Side-chain substitutions in a nanobody against a probable chorismate pyruvate-lyase

The starting design was a nanobody modelled against the helices and C-terminal tail of a probable chorismate pyruvate-lyase from Alcaligenaceae. All structures, and all verdicts on whether binding rose, fell or held steady, were computed rather than measured. Numbering is sequential along each chain and follows no antibody scheme.

Target sequence: MTDTHLAQNSWRSEVEPSFSEVEKYWLTRPGALTSGLRQVGDFSIEVLNEYIAYVKEDEASELNLKLNDIVWVREIVMSINAQQAVYARSLTSLEASKTIWKGIRALNTRPLADILYNDPAISRSRFETTKLTPPLSLSQSLRHYLKLPQGEFLARRSTFFQNDMGLMVNEVFLPGFWQALAKHAKTQQINF

Starting nanobody: QLQLVESGGGLVQAGGSLRLSCTASGSTYLMGWFRQGPGKEREFVASIHILVFETYYVDSVKGRFTISRDNAKNTLYLQMNSLKSEDTAVYYCAAKRTVGGKIRKHWGKGTRVTVSS

Co-folded model of the target and the binder:
């Protein structure tokens, strides 16, 4: 008998009580994640892929889309001190990618934050969080590009809206992120 | 340019309490309080590492002062209880952040705390 927890997709609107305070902070911090990542070390972006696909079942309702709807997808890895730290998957409807969200198609290696935080008409949903495991589509997408140790990775997602057209951003915190954070904390002291 | 705005200083009798606030205009990884008493050098009081929530205190204030942060308001607090005359000082908010790969230090203008006997 399979665990019914997996059948409902494991994205939660409430952060799991078992997460540490540091984990809860990073999973729910407002604003651009890149502003926080730049505080930990030297930040860089690699674009893994940009493509058109059918929306995944566990992504569709948050975007107000149906199965068979077509999305434009951008997948990147963000690194700290040349170590892979955060995988991100951003998607919007194909129509929105050509209109309201067309800036996402022109980013190249620029962070998504460059287009999100200049317009007061853009709203953001609450974060959903998960311990990322199969069969979530995000887990499959991540492992297509990156060889990672077995285990769970903490992930968050939210959807930005403008004129009722959604842009979903998924962010997965990789082992390299937690290692870089721990190293930074040890090397930064009370000296100002 | 990061701005740090302190508030909450004032005159208080020994044994009393004050709460200092400092609002930052942008991202930081370390924030803290320093103080400078009359004729003394500036000294560390307390700090919090924003990214991992680790706190540090100088021994003379342990158990009396509490540093905390409201992440939603990007505001640092220093709750000062059981104040003593030797706590009289100008209290400065300080922060560290990384900009373009370089560590930058920022200081507030300070807020005066006077503890009368």

In the nanobody's first binding loop, CDR1, Tyr29 lay against target Gln39, His184 and Gln188. CDR2 met the helices bearing target Tyr25, Trp26 and His184, while CDR3 reached Gln39 and the tail. The target's last residue, Phe192, rested among binder Leu30, Phe34, Ala94, Lys96 and Lys105. Each candidate was built from and compared with the best design so far, called the template.

The first candidate, with aspartate in place of Leu30 and asparagine in place of Arg97, was predicted to bind far more weakly. Leu30 had packed against target Phe192, whereas Arg97 in CDR3 only grazed target Gln39. The new complex could not be modelled reliably. A charge beside the phenyl ring may have been costly, but the two effects were not separated.

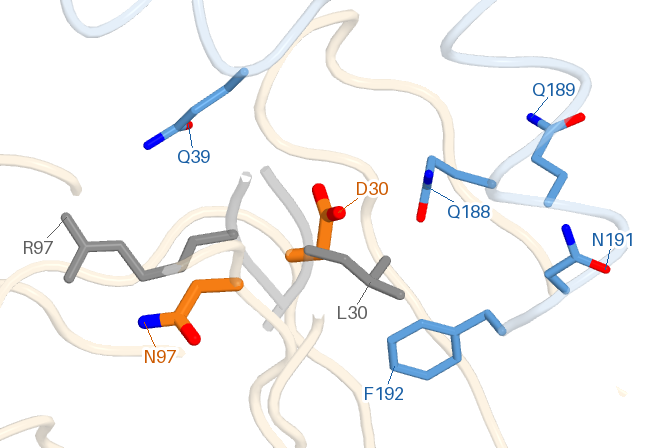
Aspartate in place of Leu30 and asparagine in place of Arg97 near target Gln39 and Phe192, with old side chains gray, new ones orange and target residues blue. These views use one predicted model apiece and draw its polar contacts as dashes; the discussion ignores those that don't recur across predictions.

Alanine in place of Leu30 left predicted affinity about the same, and leucine was kept. Alanine scarcely reached target Ile190 and Phe192, suggesting that leucine's fuller contact with Phe192 was dispensable.

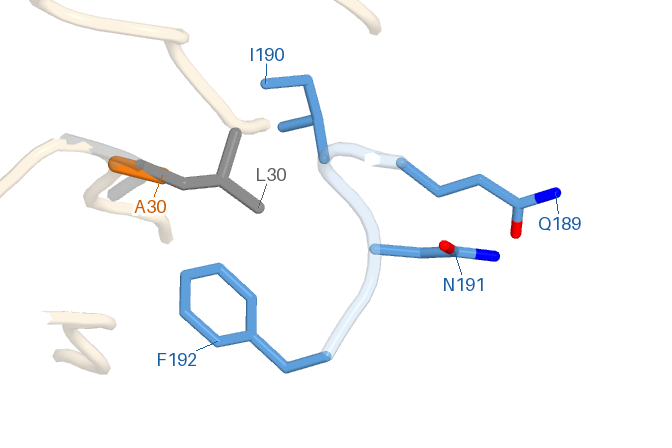
Alanine in place of Leu30, with target Ile190 and Phe192.

Arginine in place of Thr98, in CDR3, was expected to enhance affinity. It preserved the packing and backbone hydrogen bond with target Gln39, extended to Arg38 and Gly41, and formed a salt bridge with Asp42. A long, positive side chain plausibly suited this acidic spot. The candidate became the template.

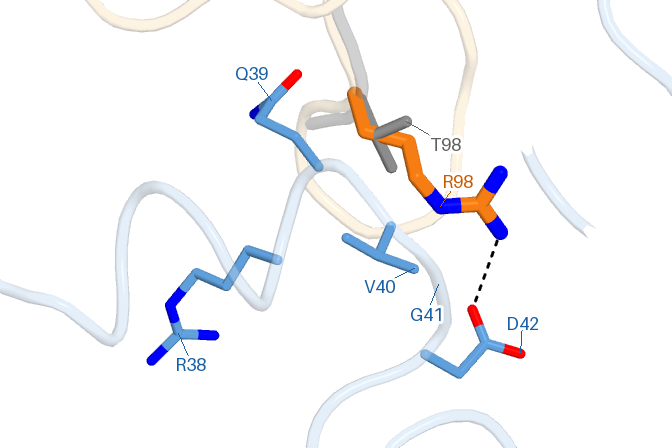
Arginine in place of Thr98, with target Arg38 through Asp42.

Phenylalanine in place of Lys105, late in CDR3, made little difference to predicted binding and was not adopted. Both side chains lay against target Phe192, so a ring apparently offered no advantage over lysine's hydrocarbon stem. Binder His49 lost contact with target Gln188.

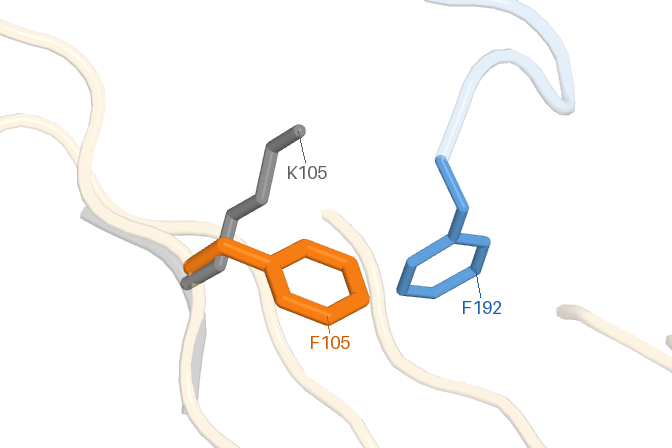
Phenylalanine in place of Lys105, with target Phe192.

With phenylalanine in place of Tyr29 and leucine in place of Met31, predicted affinity rose, and both entered the template. Phe29 still lay against target His184 and Gln188 but lacked tyrosine's hydrogen bond to Gln188. Residue 31, just after CDR1, only brushed target Phe192 in either form. These contacts did not explain the gain, and neither substitution could be credited alone.

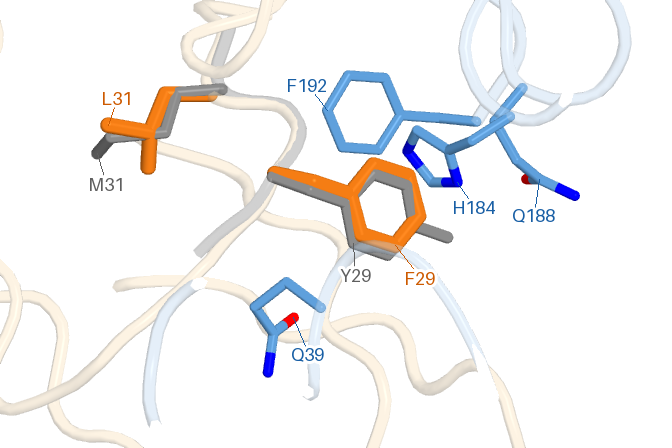
Phenylalanine in place of Tyr29 and leucine in place of Met31, with target His184, Gln188 and Phe192.

Threonine in place of Arg98, a reversal, left predicted affinity essentially unchanged. It gave up the salt bridge to target Asp42 and the contact with Gly41 but added a hydrogen bond to the Gln39 backbone, while binder Leu51 lost touch with Gln39. The salt bridge thus seemed unnecessary in this background, although Arg98 stayed in the template.

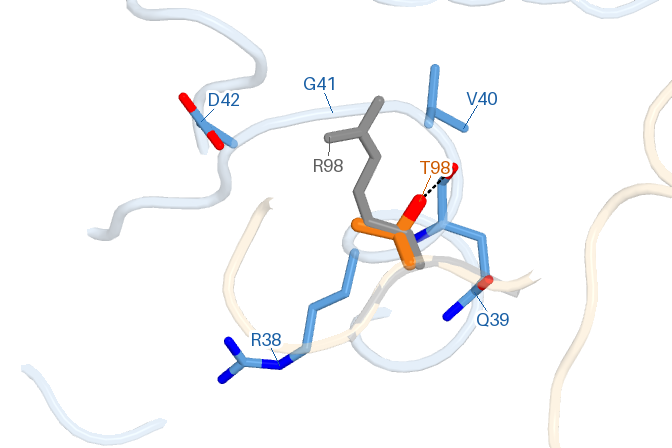
Threonine in place of Arg98, with target Gln39, Gly41 and Asp42.

Aspartate in place of Leu31 was expected to reduce affinity sharply and was rejected. Leucine had hardly touched target Phe192, yet the candidate had no dependable binding arrangement. This position usually faces a nanobody's core, where a buried charge could disturb the support for the loops.

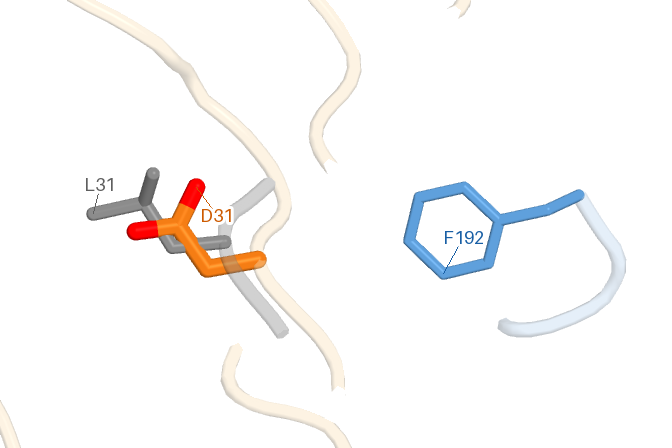
Aspartate in place of Leu31, with target Phe192.

A candidate with valine in place of Thr28 was predicted to bind about as tightly as the template, which was retained. These similarly shaped CDR1 residues both skimmed target Gln39, so the hydroxyl probably contributed little.

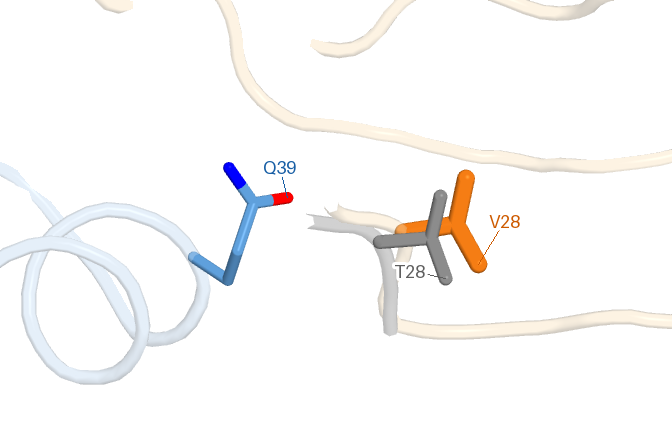
Valine in place of Thr28, with target Gln39.

Valine in place of His49, in CDR2, lowered predicted affinity, and histidine stayed. Histidine had both touched and hydrogen-bonded to target His184, whereas valine leaned on Gln188. New contacts from binder Leu51 to target Val40 and His184 apparently did not make up for the missing polar interaction.

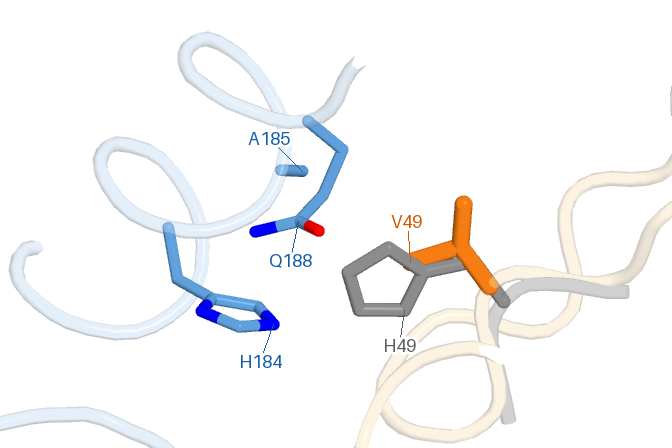
Valine in place of His49, with target His184, Ala185 and Gln188.

Threonine in place of Ser27, in CDR1, had no clear effect on predicted affinity and was not carried forward. Contact with target Gln39 persisted, while the hydrogen bond to Ser35 disappeared at little apparent cost.

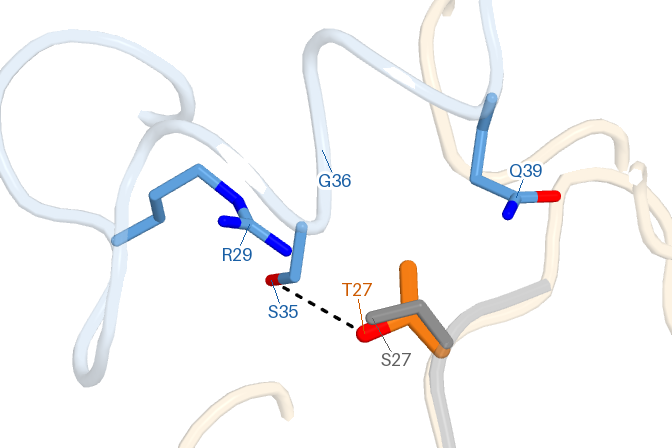
Threonine in place of Ser27, with target Ser35 and Gln39.

With valine in place of Phe53, in CDR2, the nanobody was predicted to bind more tightly and became the template. Phenylalanine had rested on target Tyr25, and valine met both Tyr25 and Glu21. Binder Ile50 also gained contact with target Tyr25, as did binder Leu51 with target Val40 and His184. The smaller side chain may have let the whole loop settle closer to the helices.

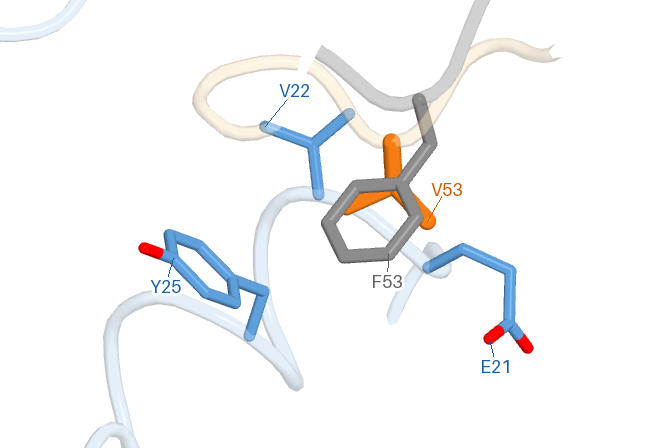
Valine in place of Phe53, with target Glu21, Val22 and Tyr25.

Glutamine in place of Phe29 was expected to reduce affinity and was set aside. It kept contact with target His184 and hydrogen-bonded to the Gln39 backbone but no longer covered Gln188. Binder Ser27 gained hydrogen bonds to target Arg29 and Ser35, while binder Leu30 and Val52 lost contact with target Ile190 and Ala185, respectively. The added polar bonds seemed a poor exchange for the packing.

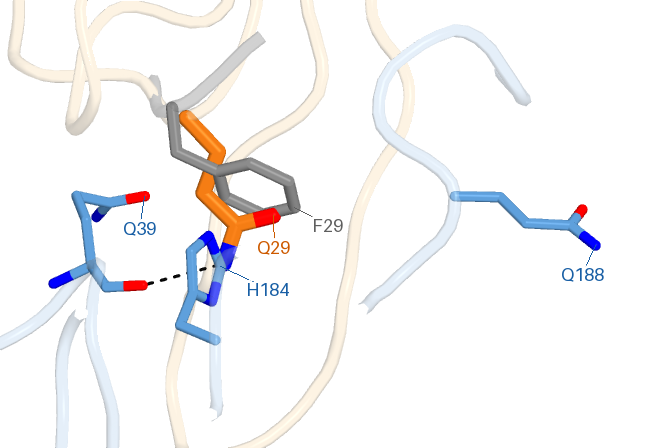
Glutamine in place of Phe29, with target Gln39, His184 and Gln188.

When alanine in place of Phe29 was combined with phenylalanine in place of Leu31, predicted affinity fell steeply, and neither was kept. The ring's packing against target His184 and Gln188 gave way to glancing contacts with Gln39 and His184, and binder His49 lost its hydrogen bond to His184. Phe31 made no lasting target contact. A gap at the interface, crowding in the nanobody's core, or both could have been responsible.

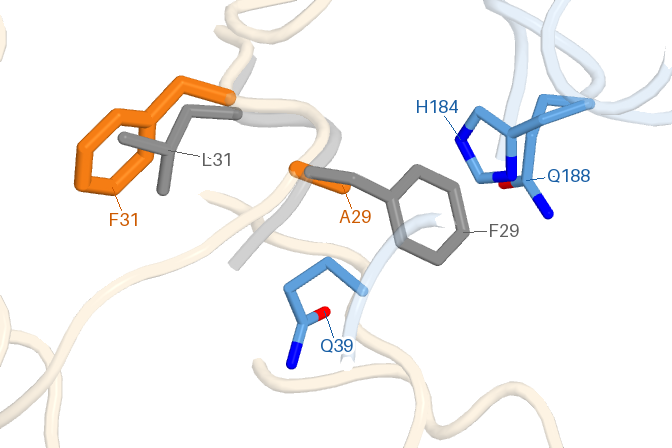
Alanine in place of Phe29 and phenylalanine in place of Leu31, with target Gln39, His184 and Gln188.

Threonine in place of Leu51, in CDR2, weakened predicted binding, so leucine remained. The packing and backbone hydrogen bond with target Trp26 survived, but packing against Gln39, Val40 and His184 did not. Threonine hydrogen-bonded to target His184 while binder His49 ceased to. Leucine's longer nonpolar side chain probably filled the space between the helices better.

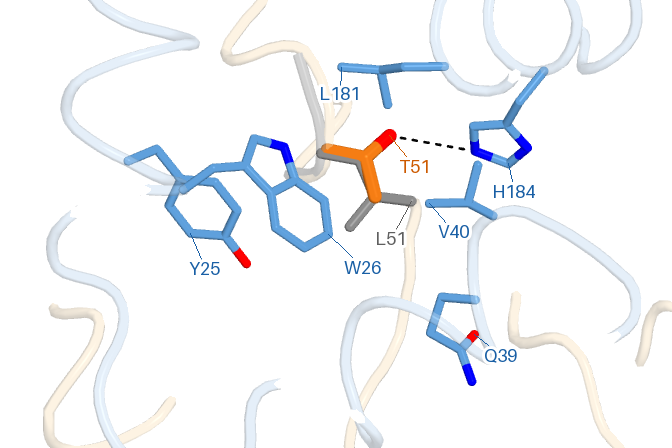
Threonine in place of Leu51, with target Trp26, Gln39, Val40 and His184.

Phenylalanine in place of Ala94, at the base of CDR3, was expected to reduce affinity and was not adopted. Alanine had touched target Phe192, whereas the new ring met Ile190. Binder Leu30 lost Phe192, binder Phe44 gained it, and Lys96 lost its hydrogen bond to target Asn191. The extra bulk appeared to displace the target's tail.

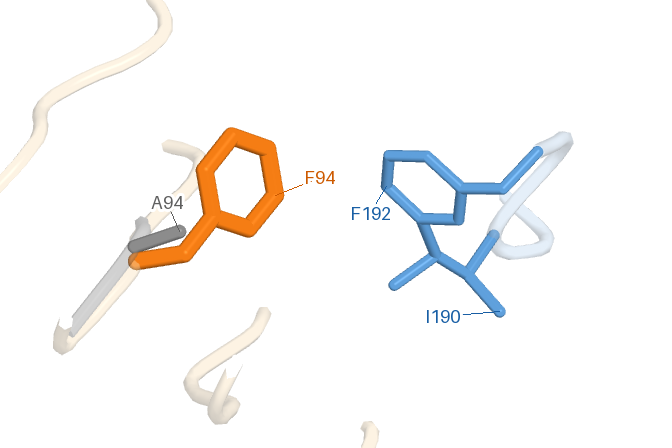
Phenylalanine in place of Ala94, with target Ile190 and Phe192.

A candidate with leucine in place of Phe29 was predicted to bind more weakly, leaving the template unchanged. Leucine only grazed target His184 and Gln188, and binder Ser27 traded contact with target Gln39 for hydrogen bonds to Arg29 and Ser35. Nonpolar character seemed insufficient without the broad face of a ring.

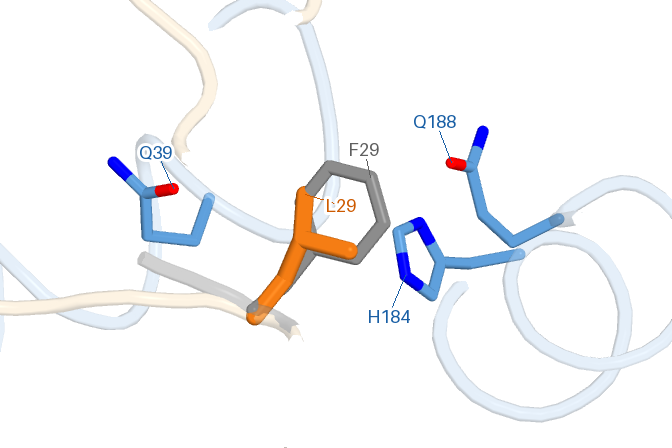
Leucine in place of Phe29, with target Gln39, His184 and Gln188.

With tyrosine in place of Lys96, in CDR3, predicted affinity fell, and lysine was retained. Tyrosine still lay against target Phe192 but lost the hydrogen bond to the Asn191 backbone, which may have helped secure the tail. A new hydrogen bond from binder Ser27 to target Ser35 did not appear to compensate.

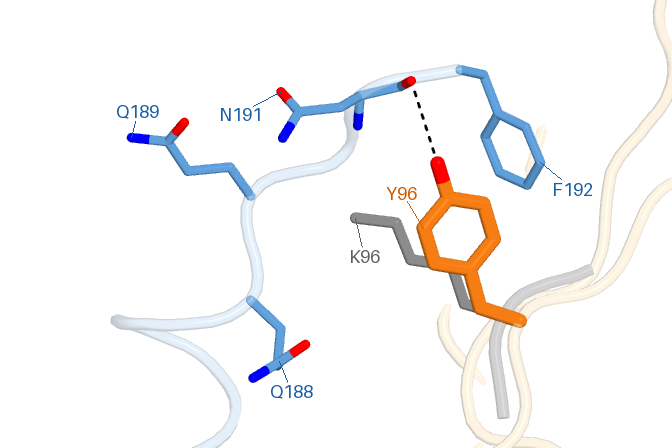
Tyrosine in place of Lys96, with target Asn191 and Phe192.

The best design overall carried phenylalanine in place of Tyr29, leucine in place of Met31, valine in place of Phe53 and arginine in place of Thr98. It was predicted to bind far more tightly than the starting design, with moderate confidence in the modelled interface.

Final nanobody: QLQLVESGGGLVQAGGSLRLSCTASGSTFLLGWFRQGPGKEREFVASIHILVVETYYVDSVKGRFTISRDNAKNTLYLQMNSLKSEDTAVYYCAAKRRVGGKIRKHWGKGTRVTVSS

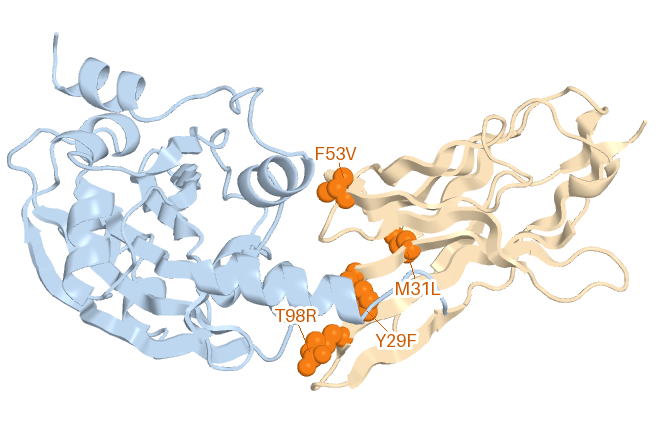
The whole final complex, with the target pale blue, the binder pale orange and side chains that differ from the start as orange spheres.

Along the target's helices, the predictions favored an aromatic ring at binder position 29 against target His184 and Gln188, a hydrogen-bonding histidine at 49, leucine at 51 between target Trp26 and His184, and a compact valine at 53 beside target Tyr25. At the tail, they favored a small residue at binder position 94, leaving room for target Phe192, and lysine at 96 to reach the Asn191 backbone. Arginine at binder position 98 suited target Asp42, although threonine later did about as well, and positions 27, 28 and 105 tolerated the alternatives tried. The predictions argued against nonaromatic residues at 29, a short polar residue at 51, bulk at 94, and negative charge at 31 and possibly 30.